# Designing a nanobody against a Halobacteriales thioredoxin

Target thioredoxin: MTTAEELDRPVPLDSQTELDDFLANHDRVLVEFYTDGCGICQSMEPVLSGVARSADVAVATMNPRDDPPLVEEYDVRSVPKLLYFEDGDLVDTREDGFVPADDLLELIGE

Starting nanobody, numbered sequentially along the chain: QVQLVESGGGLVQAGGSLRLSCAASGSIISVSIMGWYRQAPGKQRELVAAISSSGRAYYADSVKGRFTLSRDNAKNTVYLQMNSLKPEDTAVYYCNVDGLDTYWGQGTQVTVSS

Computed backbone of the complex, before any changes:
Amino acid sequence: MTTAEELDRPVPLDSQTELDDFLANHDRVLVEFYTDGCGICQSMEPVLSGVARSADVAVATMNPRDDPPLVEEYDVRSVPKLLYFEDGDLVDTREDGFVPADDLLELIGE
Amino acid sequence: QVQLVESGGGLVQAGGSLRLSCAASGSIISVSIMGWYRQAPGKQRELVAAISSSGRAYYADSVKGRFTLSRDNAKNTVYLQMNSLKPEDTAVYYCNVDGLDTYWGQGTQVTVSS
């Protein structure tokens, strides 16, 4: 079950526990890992906001420095890293720099 | 650690070209995003172009079509070819490696005279 506010914009999460809860409450989830100094991550913000408003996917953002074990759990080598989940299962990822809107829609099956 | 050695900056007339290079050392470079930022006087540092280890490149709108970024993974080196330079491109250009940590070069001045 999703809330209207979470569907309208990316939701910041700051721990594995919050991620687990988010995955439990949404059928399709897109997560971006970012860090504060990452310029490409800043360029991704409008793309992620657009997807959150227009696609049937819940979007979240996480800074793995807020919960460092996330780095090893999801093999985060660089940011931005995008993770796509269906029904709590990791389906696909992108860790190759900027992801244009068309590629992001393809990642989530649209 | 990661060390970045930049070269290629200078003074050029509008319409001219410059090629910047940045050599990086460190084992994490093979999986990291490398690129260039710039900072003009009185402005915030901005991303100009970045390229992943797989060769996927991003360009700021202000430089698309004029700047080309390429990467030699064997040498851990990126090259920024800057064509059709404008006075607005005047800035200090910083080489950057983005992984989980961010590493910066010392900066190289590019000055484009009208």

All structures and outcomes here are computed, with a model's score for the interface standing in for any measurement of binding.

## Variant 1

Q: What happens when the binder's CDR2 takes Ser54 to Arg and Tyr58 to Asn?

A: The modelled interface deteriorates. Neither this variant nor the start can be placed reliably on the target, so contacts offer no explanation. The start remains the working design.

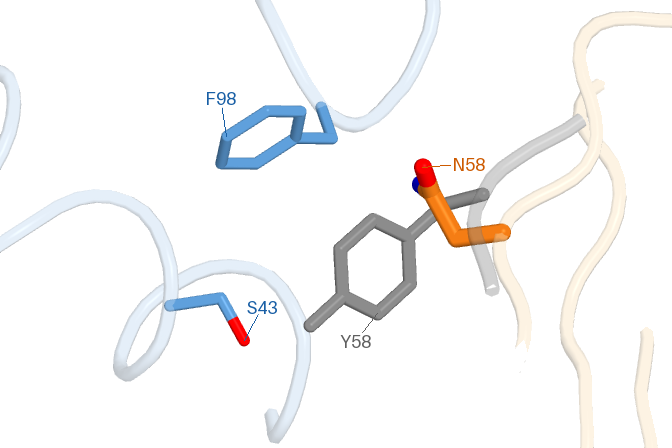
Tyr58 to Asn near target Ser43 and Phe98, with the old side chain gray, the new one orange and target residues blue. Dashes in these pictures mark polar contacts in a single prediction; the description keeps to bonds found in a majority of the models.

## Variant 2

Q: How does the binder fare with Ile33 to Phe in CDR1?

A: It is inferior by the score. With the larger, aromatic side chain the placement is still uncertain, leaving the cause unknown.

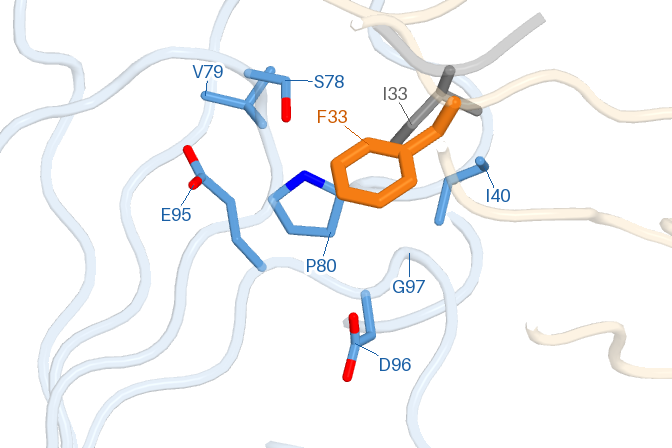
Ile33 to Phe, with target Ser78, Val79, Pro80 and Gly97.

## Variant 3

Q: What comes of Arg56 to Val in CDR2 with Leu100 to Phe in CDR3?

A: The score is essentially unchanged. There is still no dependable model of the complex, and neither mutation is kept.

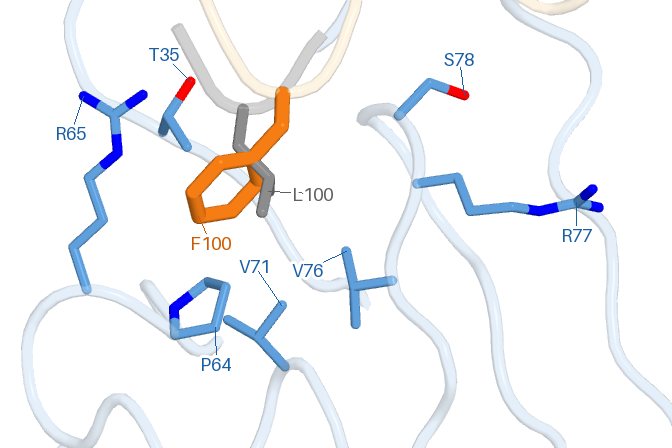
Leu100 to Phe, with target Arg65, Val71 and Val76.

## Variant 4

Q: What does the binder's Ile33 to Asn do?

A: The modelled interface improves greatly, and this becomes the working design. A defined pose emerges, in which Asn33 hydrogen-bonds to the backbone of target Val79 and rests against Gly97. Exposed backbone in this target loop probably favors a polar partner, a role that neither isoleucine nor phenylalanine can fill.

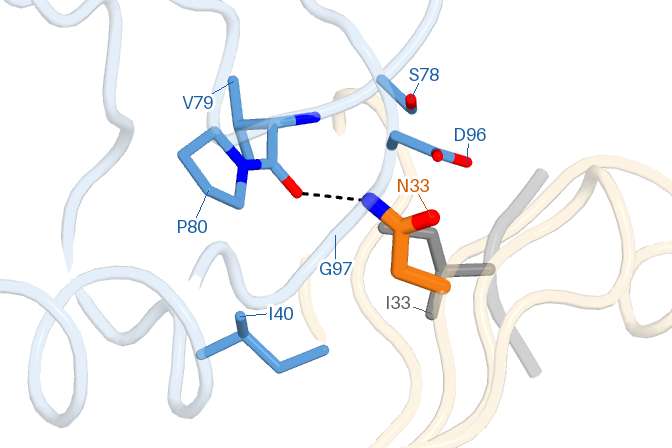
Ile33 to Asn, with target Ser78, Val79 and Gly97.

## Variant 5

Q: What is the effect of Gly99 to Leu in CDR3?

A: The variant is far inferior by the score. Gly99 makes a main-chain hydrogen bond with target Val79, whereas with leucine the whole pose becomes uncertain. So close an approach may leave little room for a side chain.

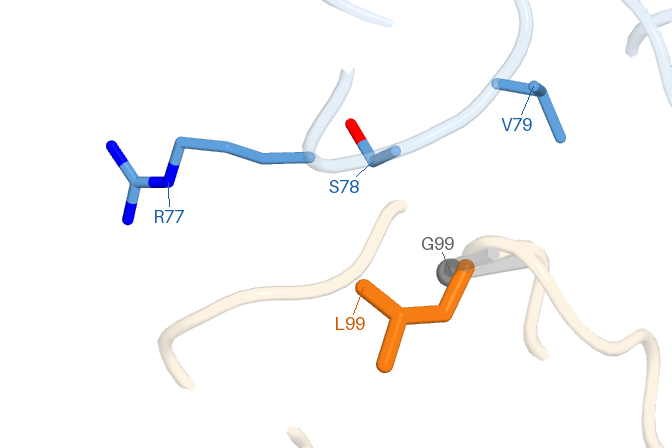
Gly99 to Leu, with target Arg77, Ser78 and Val79.

## Variant 6

Q: What if Asp98 to Asn accompanies Gly99 to Leu in CDR3?

A: The modelled interface deteriorates. Asn98 stays against target Cys38 but lacks the aspartate's hydrogen bonds to the Gly39 and Ile40 backbone. Leu99 only grazes target Arg77 through Val79, without glycine's backbone bond. A new contact between binder Leu100 and target Val71 evidently does not compensate.

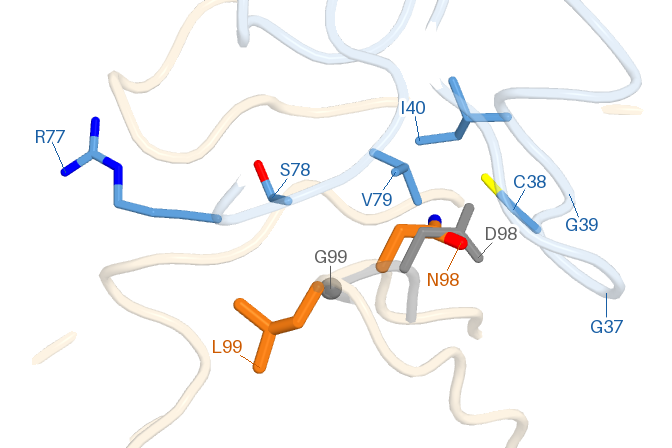
Asp98 to Asn and Gly99 to Leu, with target Cys38, Gly39, Ile40 and Val79.

## Variant 7

Q: How does the binder's Asp98 to Asn perform alone?

A: The score holds level, and the working design stays. The neutral amide keeps the contact with target Cys38 and the bond to Gly39, loses the bond to Ile40, and reaches Val79. Binder Thr102 gains a bond to the target's Asp36 backbone. The charge seems dispensable, which points to Leu99 as the liability in variant 6.

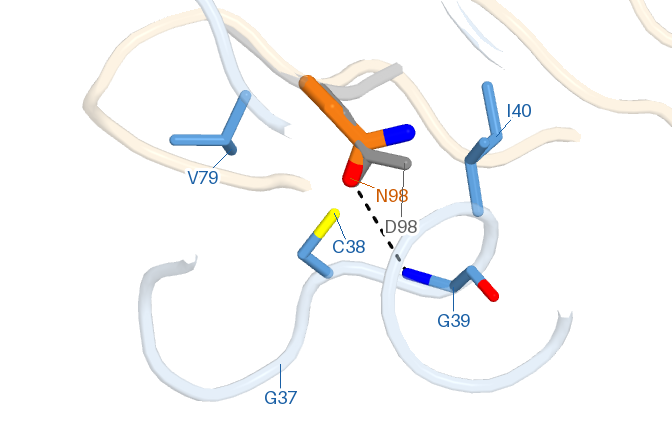
Asp98 to Asn, with target Cys38, Gly39, Ile40 and Val79.

## Variant 8

Q: What follows from Ser54 to Asn in CDR2?

A: The modelled interface is about as good as before. Both small polar side chains hydrogen-bond to target Asp96, so they appear to do the same job. Serine stays.

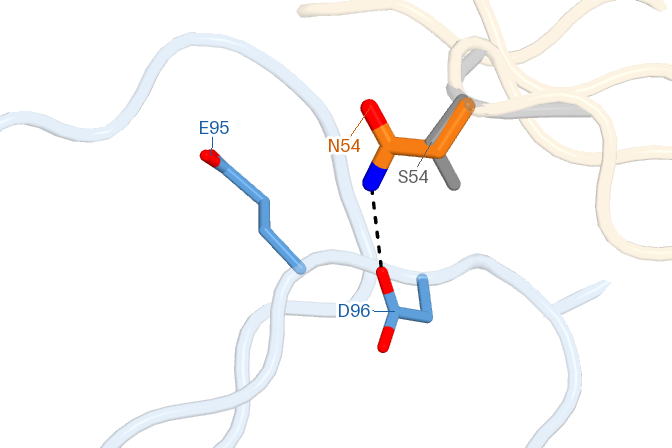
Ser54 to Asn, with target Glu95 and Asp96.

## Variant 9

Q: How does Val31 to Ile in CDR1 combine with Asp98 to Asn?

A: The score hardly moves, and neither is adopted. Valine brushes target Ser78, and isoleucine merely brushes Arg77 as well. Asn98 again keeps Cys38 and the Gly39 bond but loses Ile40, while binder Tyr58 gains contact with target Pro100.

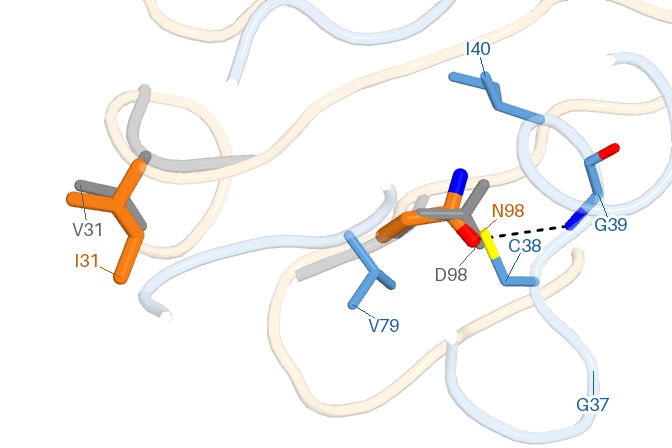
Asp98 to Asn and Val31 to Ile, with target Cys38, Gly39, Ile40 and Val79.

## Variant 10

Q: What about pairing the binder's Val31 to Ile with Gly99 to Leu?

A: The modelled interface deteriorates sharply. No reliable pose remains to show the backbone bond to target Val79. Leu99 is the likely cause, since it does the same alone and Ile31 is tolerated in variant 9.

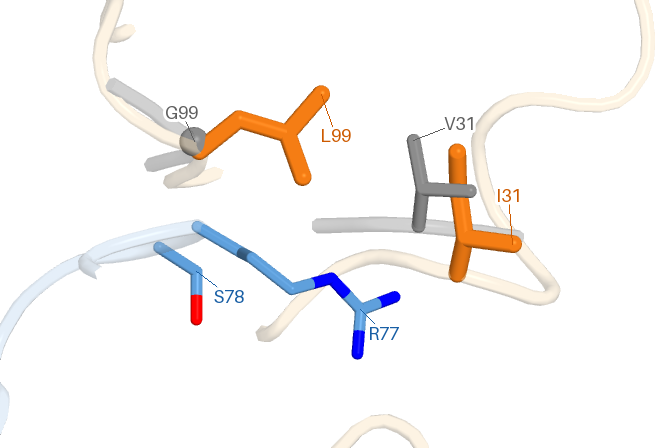
Gly99 to Leu and Val31 to Ile, with target Arg77 and Ser78.

## Variant 11

Q: What does Tyr58 to Ser in CDR2 bring?

A: The result is inferior by the score. Tyrosine lies against target Phe98, which serine scarcely reaches, and binder Tyr37 loses its hydrogen bond to target Ser43. The exposed phenyl ring probably benefits from a broad partner.

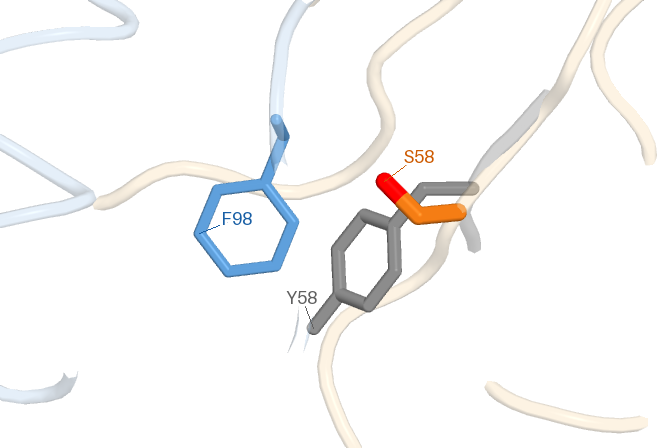
Tyr58 to Ser, with target Phe98.

## Variant 12

Q: What happens with Met34 to Val in CDR1 plus Asp98 to Asn?

A: The modelled interface improves, and both mutations enter the working design. Like methionine, Val34 hardly meets target Ile40. Asn98 sits against target Cys38 and Val79, giving up the bonds to Gly39 and Ile40. Elsewhere, binder Asn96 and Thr102 bond to the backbone of target Ile40 and Asp36 respectively, and binder Tyr58 reaches target Pro100.

Since Asn98 alone is neutral, Val34 probably contributes, perhaps by adjusting loop support, though it may need Asn98 to do so.

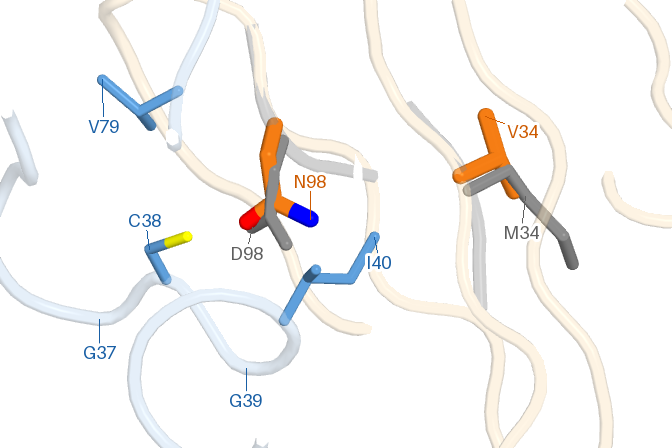
Asp98 to Asn and Met34 to Val, with target Cys38, Gly39, Ile40 and Val79.

## Variant 13

Q: How do the binder's Val34 to Glu and Arg56 to Gln fare?

A: They are inferior by the score. Gln56 escapes the like charge of target Arg94 but forfeits arginine's packing and salt bridge with Asp96. Glu34 remains marginal to target Ile40 and puts a charge where nanobodies usually bury a side chain. Binder Tyr37 gains contact with Ile40, but Asn33, Tyr58 and Thr102 each lose an interaction. Either mutation could be responsible.

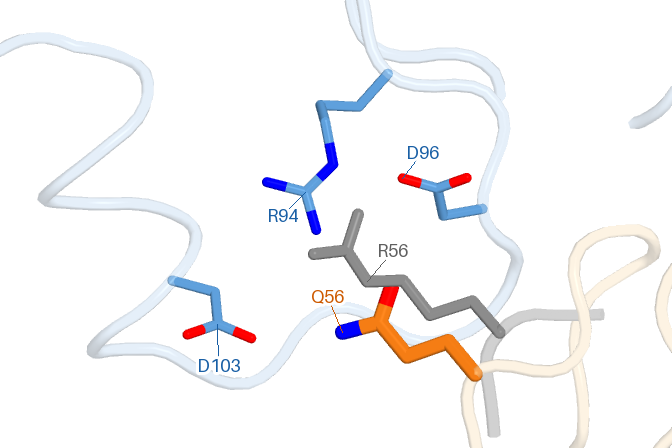
Arg56 to Gln, with target Arg94, Asp96 and Asp103.

## Variant 14

Q: What does Gly99 to Leu do in a binder carrying Val34 and Asn98?

A: The modelled interface deteriorates severely. The backbone bond to target Val79 survives, binder Ser52 gains a bond to target Asp96, and binder Tyr58 loses target Pro100. These contacts do not explain so large a drop. Leucine may strain a loop shape that glycine adopts easily.

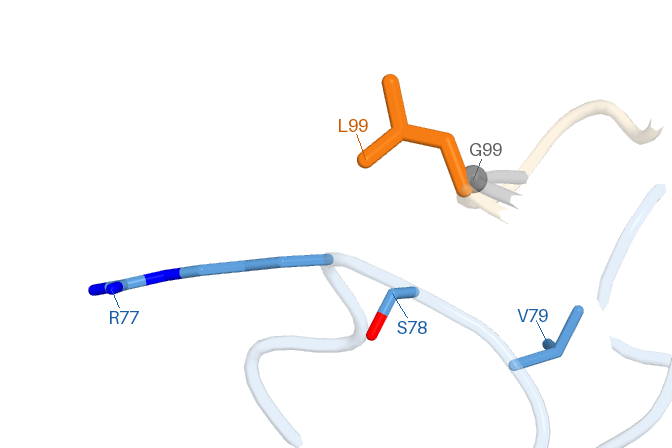
Gly99 to Leu, with target Arg77, Ser78 and Val79.

## Variant 15

Q: What results from Ser52 to Gly in CDR2 with Thr102 to Ser in CDR3?

A: The variant is superior by the score and becomes the working design. Gly52 gives up serine's packing on target Asp96, while neighboring Ser53 gains hydrogen bonds to the target's Glu95 backbone. Ser102 still lies against target Gly37 and Cys38, bonding to the Cys38 backbone in place of Asp36 and Gly37.

Binder Asn33 adds a bond to the target's Pro80 backbone, although binder Arg56 loses its Asp96 salt bridge. Smaller residues may let the loops settle closer, but the two effects cannot be separated.

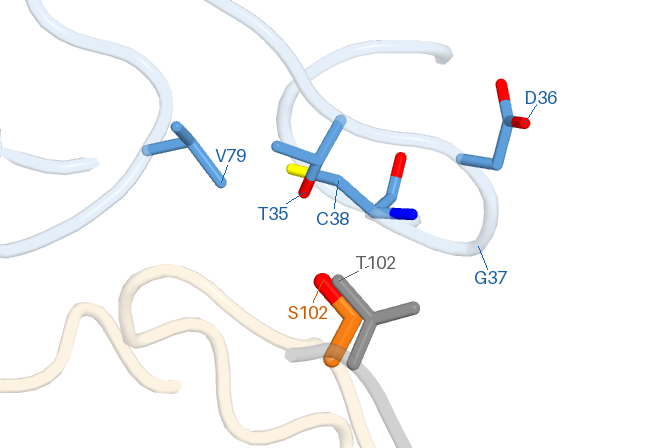
Thr102 to Ser, with target Asp36, Gly37 and Cys38.

## Variant 16

Q: What if the binder takes Asn33 to Ile and Ser102 to Thr?

A: The modelled interface deteriorates greatly. Ile33 touches target Ser78 through Pro80 and Glu95 through Gly97, but makes none of asparagine's hydrogen bonds. Thr102 retains only target Gly37. Binder Ser53 and Tyr37 lose their bonds to target Glu95 and Ser43, despite gains at Ile40 and Asp96. Given variant 4, burying polar groups under isoleucine is probably the main cost.

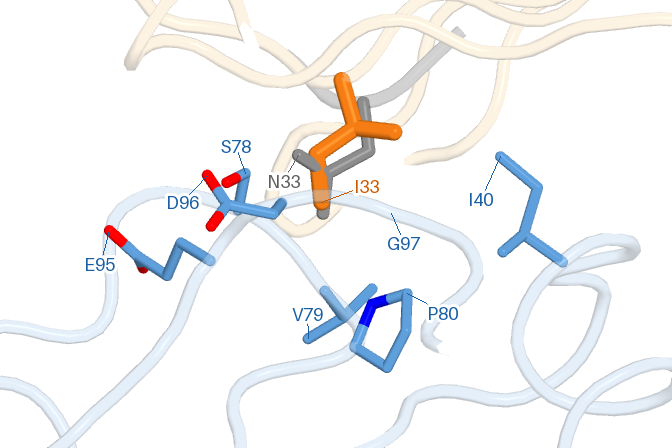
Asn33 to Ile, with target Ser78, Val79, Pro80 and Gly97.

## Variant 17

Q: What is the outcome of Leu100 to Trp in CDR3?

A: It is inferior by the score. Leucine nestles against target Val71 and Val76 while its backbone bonds to Thr35 and Arg77. Tryptophan keeps Val71 but shifts toward Pro64 and Arg65, trading those bonds for one to Arg65. Binder Ser102 and Trp104 also lose interactions with target Gly37, suggesting that the large ring displaces the loop.

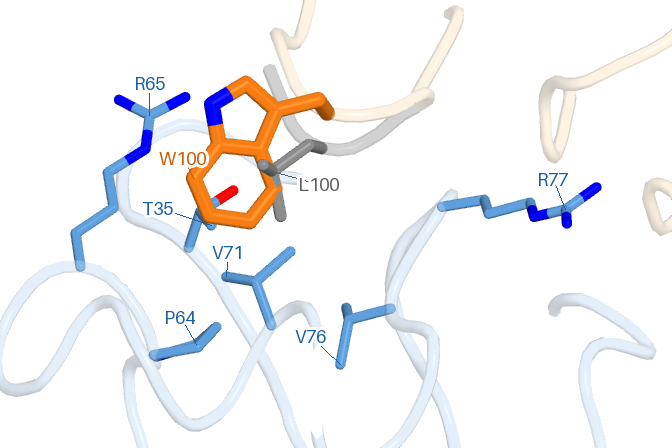
Leu100 to Trp, with target Pro64, Arg65, Val71 and Val76.

## Variant 18

Q: How does the binder respond to Gly35 to Asn in CDR1 with Leu100 to Phe?

A: The modelled interface deteriorates steeply. Asn35 presses on target Ile40, which glycine only skims. Phe100 keeps the target valines and the Arg77 bond, adds packing on Thr35, Pro64 and Arg65, and swaps the Thr35 bond for one to Arg65. Meanwhile, binder Asn33 loses its bonds to target Ser78 and Pro80. Added bulk may disturb the central fit, though neither mutation is isolated.

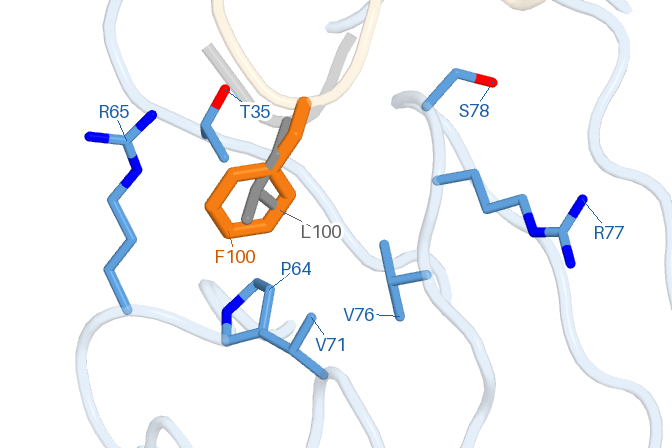
Leu100 to Phe, with target Thr35, Arg65, Val71 and Val76.

## Variant 19

Q: What comes of the binder's Asn33 to Thr with Tyr58 to Asp?

A: The variant is inferior by the score. Thr33 keeps the bond to target Val79 and the Gly97 contact, but not the bonds to Ser78 and Pro80. Asp58 still touches target Phe98 and Pro100, now setting a charge against nonpolar surface. Both changes plausibly contribute.

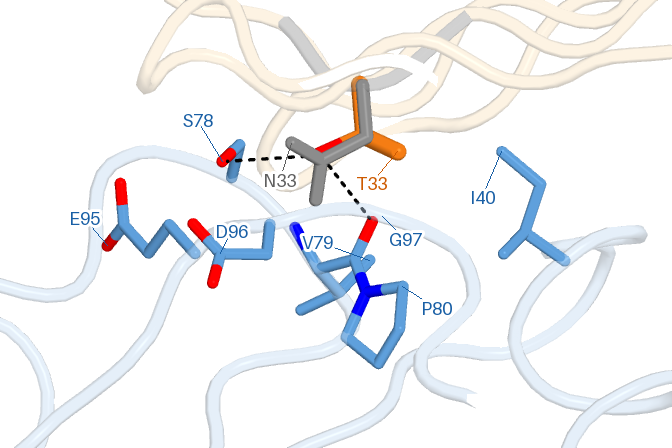
Asn33 to Thr, with target Ser78, Val79, Pro80 and Gly97.

## The resulting design

Variant 15 is the best overall, far superior to the start by the score and with a confidently predicted interface. It carries Ile33 to Asn, Met34 to Val, Ser52 to Gly, Asp98 to Asn and Thr102 to Ser.

Final sequence: QVQLVESGGGLVQAGGSLRLSCAASGSIISVSNVGWYRQAPGKQRELVAAIGSSGRAYYADSVKGRFTLSRDNAKNTVYLQMNSLKPEDTAVYYCNVNGLDSYWGQGTQVTVSS

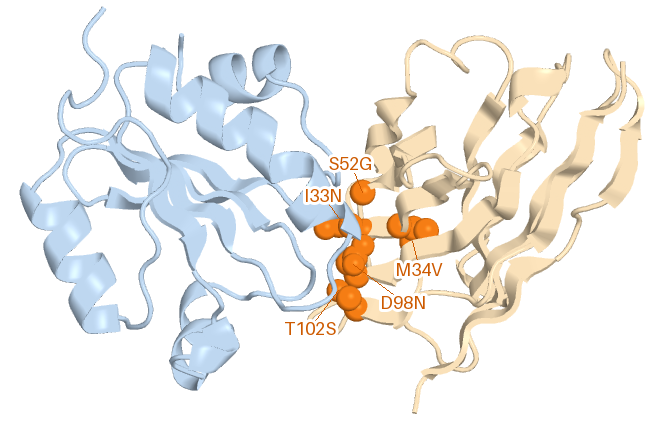
The final complex, with the target pale blue, the binder pale orange and side chains that differ from the start as orange spheres.

## What this target wants from a binder

The predictions favor a close fit to exposed loop backbone. The clearest preferences in the binder are asparagine at 33, whose amide bonds to the target's Ser78 to Pro80 stretch, and glycine at 99, pairing with target Val79. Leucine at 100 suits target Val71 and Val76, beside a salt bridge from binder Asp101 to target Arg65.

Around target Gly37 to Ser43, the modelled interface relies on hydrogen-bonding side chains at binder Tyr37, Asn96, Ser102 and Trp104, with Asn98 against Cys38. In CDR2, Ser53 and a small polar residue at 54 meet target Glu95 and Asp96, Arg56 pairs with target Asp103, and aromatic Tyr58 covers target Phe98 and Pro100. Binder Val34, Gly52 and Ser102 are favored, though only as members of paired mutations.

The predictions argue against hydrophobic residues at binder position 33, leucine at 99, tryptophan at 100 and serine at 58. More tentatively, they disfavor charge at 34 or 58 and added bulk at 35. Extra contact tends not to pay when it costs the central hydrogen bonds.